The target is an ATPase from Hyphomicrobiales, possibly a single domain of it.

Target sequence: MRNPLLIVLSGCSGGGKSTILDALRNKGFPTIDEPGRRIVRHEMKQGGKSLPWDDPEAFARAAIDLAIEDHEAARAQGGVVFFDRSLIDAASFLRVVTGEESTSLIERYPYARSVFLTPPWQEIYVTDAERKHGFDDAIAEYERLVRDYSALGYEPIILPKTGVRERVDFILDALEA

Starting minibinder sequence: MSEALKEIYEKLKEAKDNGWDSEAFRKLFEEFRELRDREDLDEEEREEILDMEVEIAEDFLGYLLFERIRRR

A model of the two together, with the target as the first chain:
Amino acid sequence: MRNPLLIVLSGCSGGGKSTILDALRNKGFPTIDEPGRRIVRHEMKQGGKSLPWDDPEAFARAAIDLAIEDHEAARAQGGVVFFDRSLIDAASFLRVVTGEESTSLIERYPYARSVFLTPPWQEIYVTDAERKHGFDDAIAEYERLVRDYSALGYEPIILPKTGVRERVDFILDALEA
Amino acid sequence: MSEALKEIYEKLKEAKDNGWDSEAFRKLFEEFRELRDREDLDEEEREEILDMEVEIAEDFLGYLLFERIRRR
């Protein structure tokens, strides 16, 4: 079952997702920061080991737990909420690390059917800090996420390679349909 | 205080520019943790450094996944 109020933005790193979420927040929509970022910040501050480069399985499981908490809180709120990634992103990472499938868990926490993904976009990728690894990594991440959301019955909607105002309008127009 | 933040900024800038592998990244983060724990930093400076570390880590997350797939 899908929950049309819980809207996921996902996609590759460096595809402009943060700018879109900032614009949505400025329009007054609640947003939820990605679980992985919060785990990393917490572990770095506390000196913990549940970091992707130290213990990727522990990191993934912590991200899953936090994504579940986010989902429960957003559902209780009763209005539209935009997620910066989802439980599905965290479970996808766990599968890459361990091979473990999380399908039955994911089915208990439905999001909106339409999931908006930022595609790899070379022009904005190169002008950011992502020079530390190649654009091929962004493509691989994007393709994996498209496959994982699709396999779970969601409909990936690929955002146009346009400015942030047009991307936000595209999302909001799609949601009205 | 100002010198410590400048040194950390230069190390973070170098890290963002070089596209380091996962081992170099771990070493850099250990160094940043030591710098962040300096007693001559105030809380705002510590939070700024942590924000930079997290930003770099987020950008690197996809690389770590891709690197694991390639090595299998």

Every structure and every verdict on binding here comes from computation, and none has been measured in an experiment.

We begin with A57R/L64F/R70H, which is predicted to weaken binding sharply. In the starting binder, A57 and L64 on helix 3 both rest against the target's W53, while R70 forms a salt bridge with the target's D137. The variant has no reliable pose, so we can only infer that larger side chains crowd the tryptophan, or that the salt bridge is missed. The starting design remains the incumbent, our best so far.

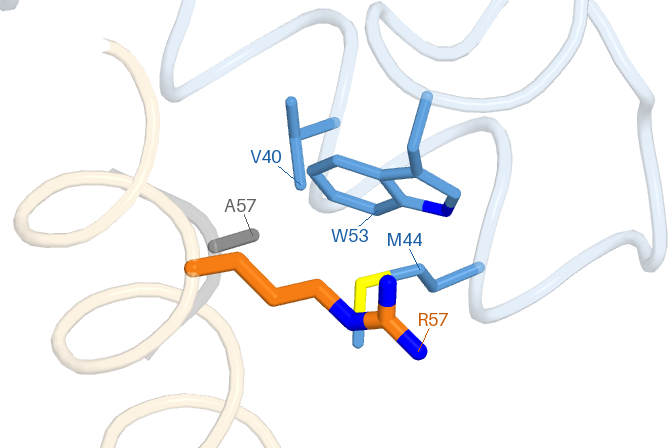
A57R beside the target's V40, M44 and W53, with the old side chain in gray, the new one in orange and target residues in blue. Dashes in these pictures mark polar contacts in a single prediction; the discussion ignores those that don't recur across predictions.

Predicted binding is also weaker with R36P/E47D. The binder's R36, on helix 2, donates a hydrogen bond to the backbone of the target's M44, and its E47 pairs with the target's R41 and K45. Proline cannot donate that bond and tends to disrupt helices, while aspartate has less reach than glutamate. Either could matter, but the pose is too uncertain to tell.

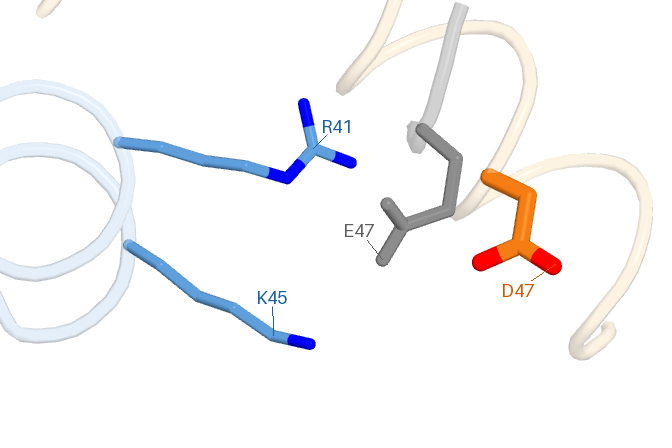
E47D near the target's R41 and K45, with the variant laid onto the earlier pose.

F25A/E47F is predicted to be very harmful, and again there is no trustworthy pose. Phenylalanine at binder position 47 cannot keep the salt bridges to the target's R41 and K45. The binder's F25 has no steady target contact, though shrinking it might unsettle the binder's own fold.

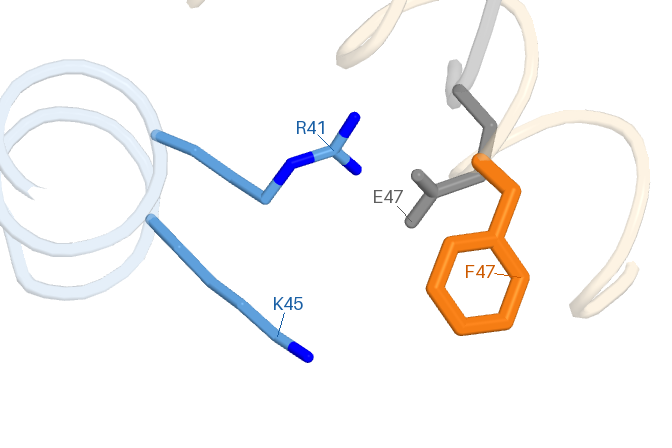
E47F with the target's R41 and K45.

Next comes E58D/Y63A, predicted to be harmless but no improvement. The binder's D58 keeps the salt bridge to the target's R37, loses the packing against it, and still sits near the like-charged E34. A63 gives up the tyrosine's contact with the target's H133. Those packing contacts appear dispensable here, and the incumbent stays.

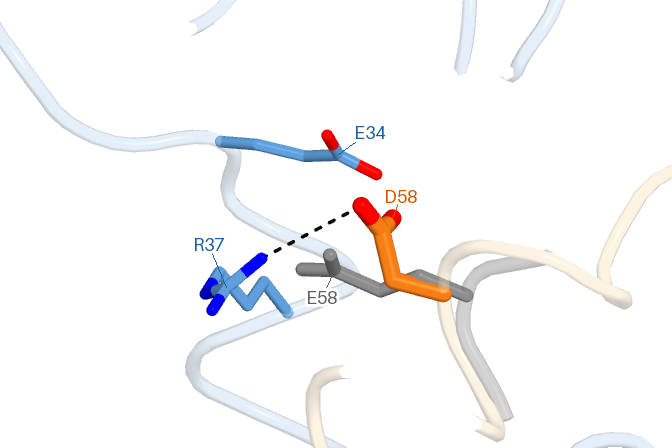
E58D with the target's E34 and R37.

R33M/D59K likewise leaves predicted binding about the same. The binder's R33 only grazes the target's M44, and methionine makes no lasting contact, while the new K59 just brushes the target's E130. Both positions seem peripheral, and neither mutation is kept.

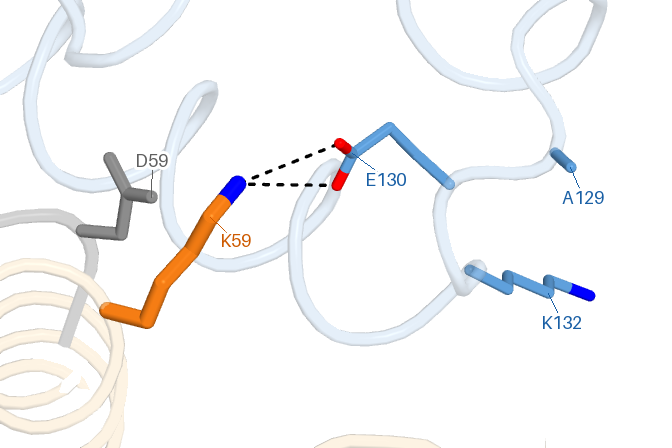
D59K near the target's A129, E130 and K132.

E55W/E58M/R72M is predicted to strengthen binding and becomes the incumbent. At binder position 58, methionine trades the salt bridge for packing on the target's G36, R37 and V40. A neutral, flexible chain plausibly suits this spot because it covers nonpolar surface without facing E34 with a like charge, as both glutamate and aspartate do. W55 finds no steady partner, and M72 loses the hydrogen bonds to the backbone of the target's V96 and V97. That points toward M58, although no variant isolates it.

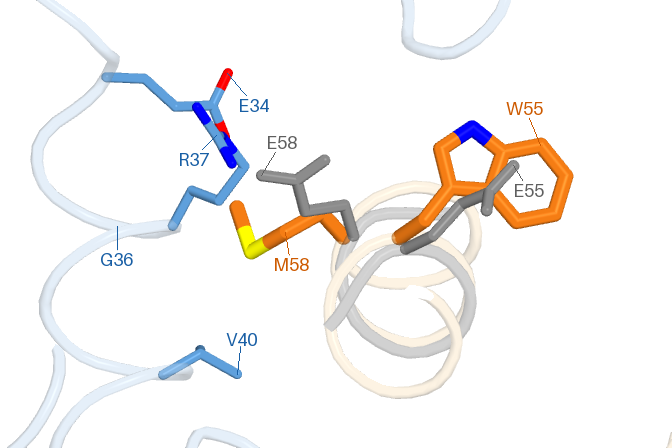
E58M and E55W with the target's E34, G36, R37 and V40.

With K16R/W55D, predicted binding is stronger again, and we carry both forward. On helix 1, the binder's K16 lies near the target's positive R131, whereas R16 packs against E130. D55 replaces an idle tryptophan and forms a salt bridge with the target's R37, which regains the acidic partner it lost from position 58.

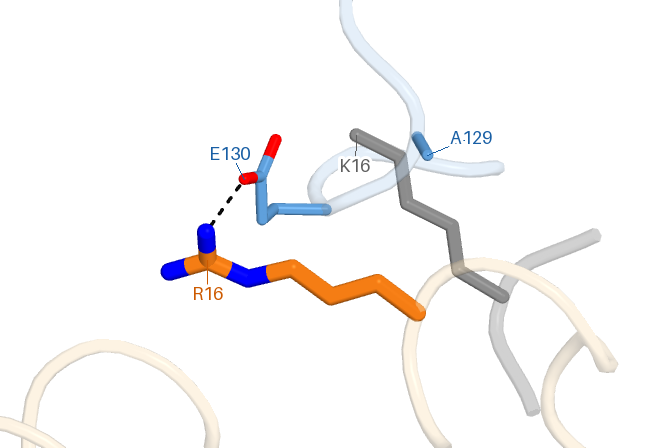
K16R near the target's A129 and E130, with the old binder laid onto the new pose.

W20K/F66R is predicted to be helpful and takes over as incumbent. The binder's F66 lies against the target's D137; arginine keeps that packing and adds a salt bridge, a natural match for a carboxylate. In the binder's loop, K20 gives up only the tryptophan's glancing contacts with the target's E130 and K132. The binder's E47 also picks up a backbone hydrogen bond with the target's R41, so the gain may have several sources.

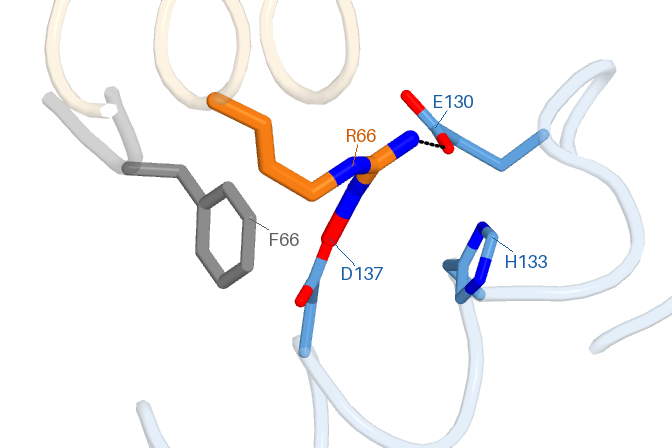
F66R with the target's E130, H133 and D137, the old binder laid onto the new pose.

E47W/L65Y is predicted to weaken binding. The binder's W47 packs on the target's K45, but both salt bridges and the backbone hydrogen bond disappear. Y65 stays on the target's F93 and exchanges P52 for P56. Every variant that replaces E47 has now fared worse, suggesting that both its charge and its reach count, though each carries a second mutation.

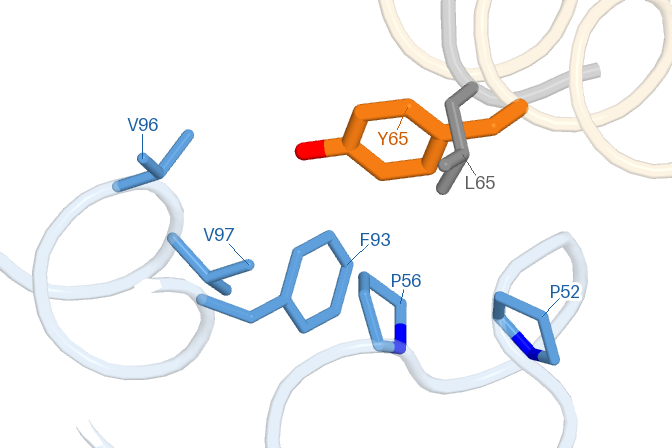
L65Y among the target's P52, P56, F93, V96 and V97.

For F29W/L65K, the prediction is weaker binding too. The binder's W29 touches the target's M44 and W53, just as phenylalanine does. K65 holds on to the target's F93 but loses P52, and it brings a charge to a hydrophobic patch that leucine probably fits better.

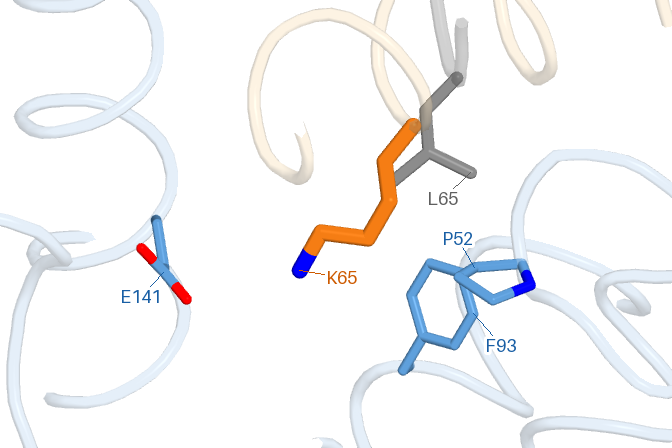
L65K with the target's P52, F93 and E141.

L50E/R68M is predicted to be harmful. The binder's L50 packs along the target's R41 and K45, and glutamate scarcely reaches them despite its complementary charge. M68 keeps contact with the target's P56 and adds V97, but loses a hydrogen bond to the backbone of D54. The binder shifts, and its E47 loses both salt bridges. Position 50 seems to serve by covering the nonpolar stems of those basic side chains.

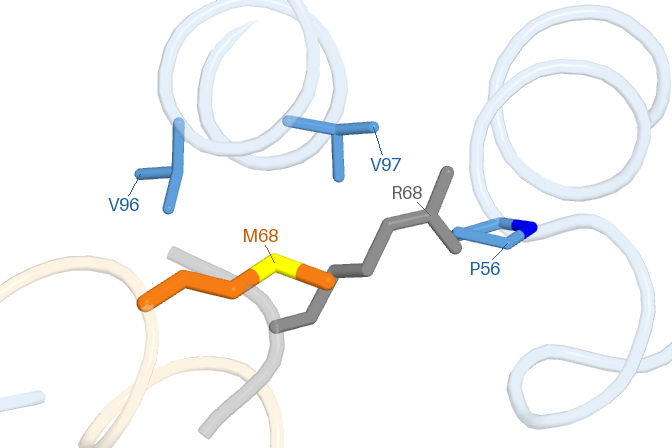
R68M with the target's P56, V96 and V97, the old binder laid onto the new pose.

Predicted binding is much weaker for R33A/V54S/F60W. The binder's S54 still touches the target's R37 and R41, position 33 loses only faint contacts, and position 60 has no steady contact before or after. The contacts do not explain so large a drop. Perhaps a small polar serine fills this central spot poorly compared with valine.

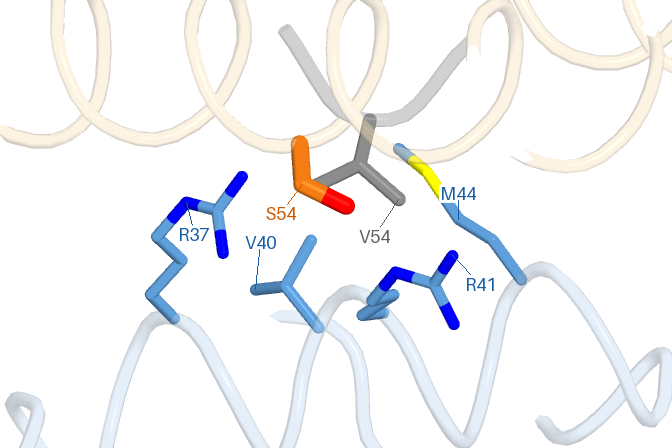
V54S with the target's R37, V40, R41 and M44.

Y9M/E53F/L65I is predicted to weaken binding. Binder position 9 stays out of contact, and F53 gains packing on the target's M44. I65 keeps the target's F93 but loses P52, and the pose shifts. Since isoleucine is as hydrophobic as leucine, any cost at this position probably reflects shape.

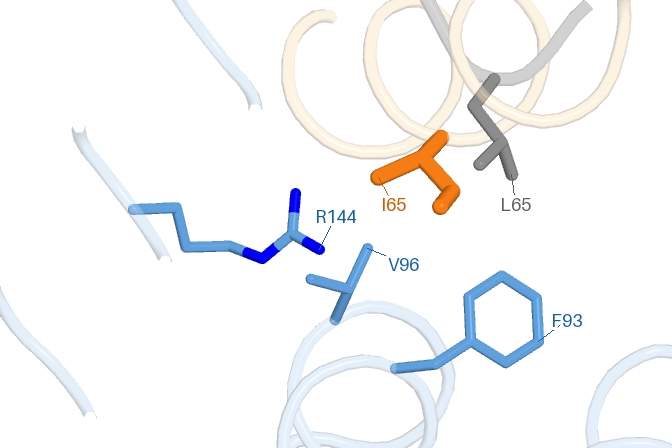
L65I with the target's F93, V96 and R144, the old binder laid onto the new pose.

D51S/M52K is predicted to strengthen binding, giving us a new incumbent. The binder's S51 replaces a salt bridge to the target's R41 with a hydrogen bond, and position 52 makes no steady contact either way. Elsewhere, the binder's R26 gains packing on the target's W53, its E53 on M44 and its M58 on G36, while other contacts lapse. With E47 already pairing with R41, a second acid may be unnecessary, but the cause of the gain is unclear.

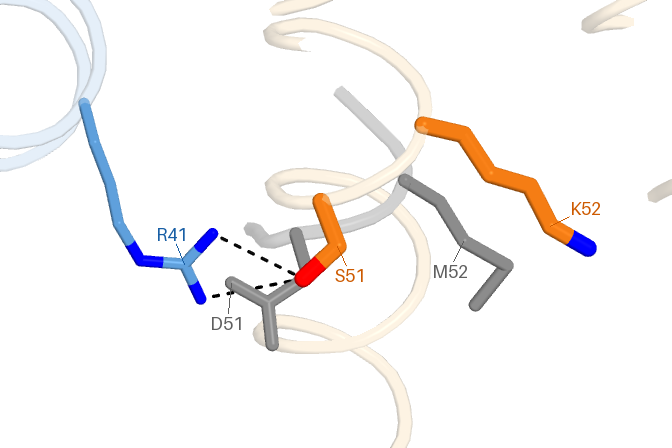
D51S and M52K with the target's R41.

R36Q/L64A is predicted to be harmful. The binder's Q36 preserves the hydrogen bond to the target's M44 backbone, and A64 packs on the target's P52, which leucine only skims. The binder's R26 loses its packing on the target's W53 as F25 moves in. These exchanges offer no clear explanation.

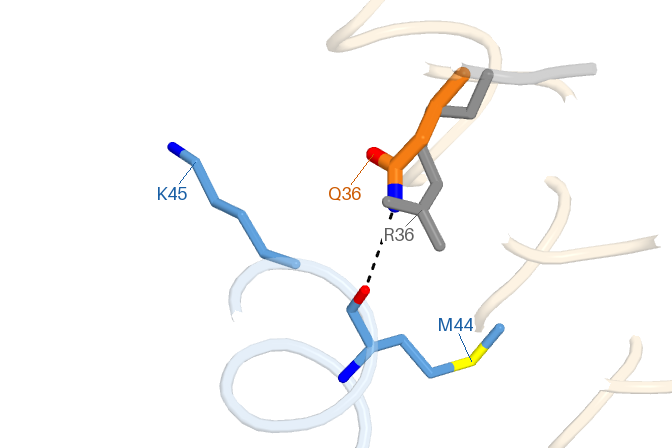
R36Q with the target's M44 and K45.

R26K/R66K gives weaker predicted binding, although both charges are conserved. The binder's K26 keeps the salt bridge to the target's D54 but loses the hydrogen bond to the backbone of W53. K66 keeps its salt bridge to the target's D137 but no longer packs against it. Charge alone appears insufficient: arginine's broad, flat tip offers more surface and more hydrogen bond donors.

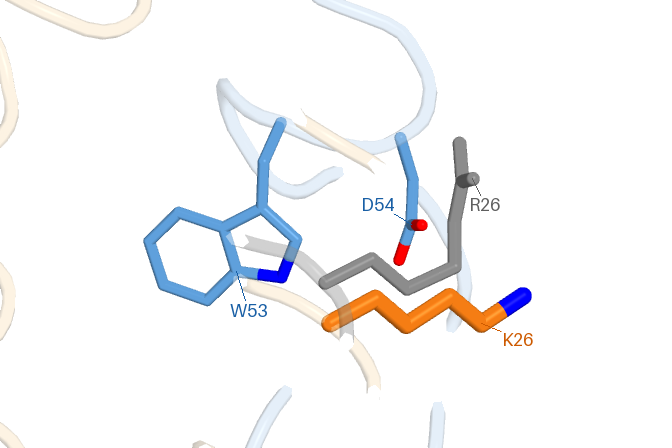
R26K with the target's W53 and D54.

G62A/R66M is predicted to be helpful and replaces the incumbent. Where glycine hardly touches the target, the binder's A62 packs on the target's D137 and E141, and alanine should also steady helix 3. M66 gives up the salt bridge and packs on the target's D137 and A140, while the binder's R70 takes over the pairing with D137. So position 66 need not be charged, at least in this company.

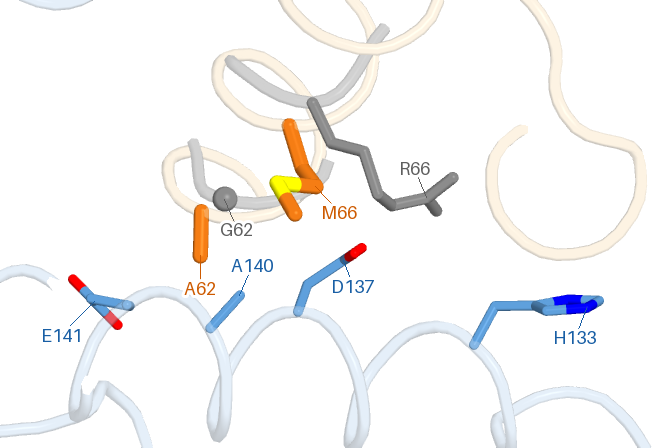
R66M and G62A with the target's H133, D137, A140 and E141.

F25L/L65I/R68N is predicted to weaken binding. The binder's L25 loses a faint contact with the target's W53, I65 trades the target's V96 for P52, and N68 moves from the target's V97 to W53. The pose shifts, creating contacts for the binder's F60 and A62 but pulling M66 off the target's A140. Once more, a replacement for L65 accompanies a setback, without being tested alone.

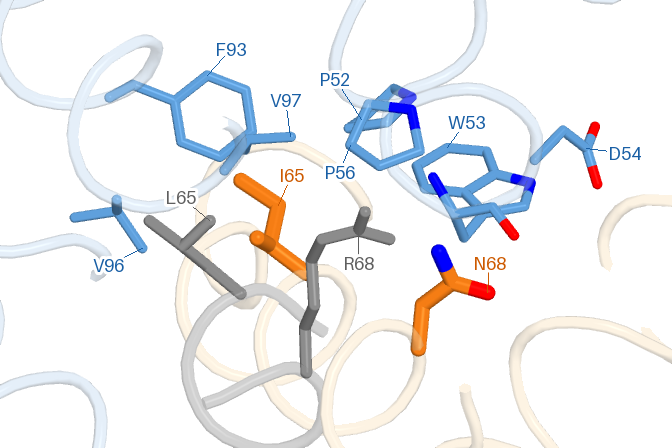
L65I and R68N with the target's P52, W53, D54, P56, F93, V96 and V97.

The best design is therefore the G62A/R66M variant, with far stronger predicted binding than the start and a confidently modelled interface. Altogether it carries K16R/W20K/D51S/M52K/E55D/E58M/G62A/F66M/R72M.

Final sequence: MSEALKEIYEKLKEARDNGKDSEAFRKLFEEFRELRDREDLDEEEREEILSKEVDIAMDFLAYLLMERIRRM

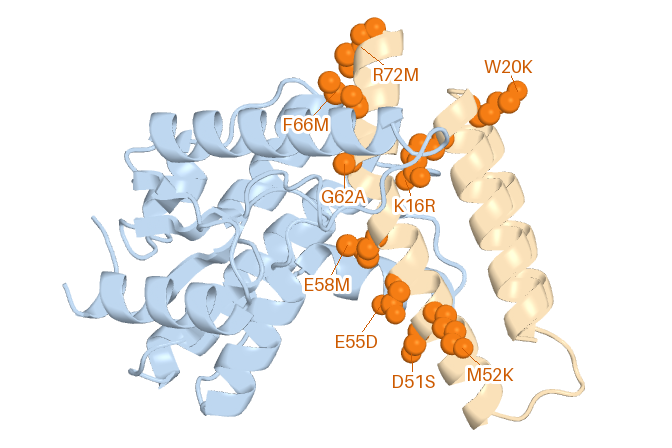
The final complex, with the target in pale blue, the binder in pale orange and side chains that differ from the start as orange spheres.

What does this target want? Remembering that the mutations always come in groups, the predictions favor a helix 3 with nonpolar side chains in the middle of the site: L50 and V54 along the target's R41, M58 on G36, R37 and V40, and L65 on F93 and V96. They favor a small A57 against the target's W53, and A62 with M66 beside its D137. Around this packing go polar partners: the binder's E47 for the target's R41 and K45, S51 for R41, D55 for R37, and R70 for D137. From helix 2, F29 covers the target's M44 and W53, while R26 and R36 reach the target's backbone.

The predictions argue against replacing E47 or L65, making positions 50 or 54 polar, crowding the target's W53, or placing an acid beside its E34. Even conservative swaps, such as lysine for arginine or isoleucine for leucine, deserve caution.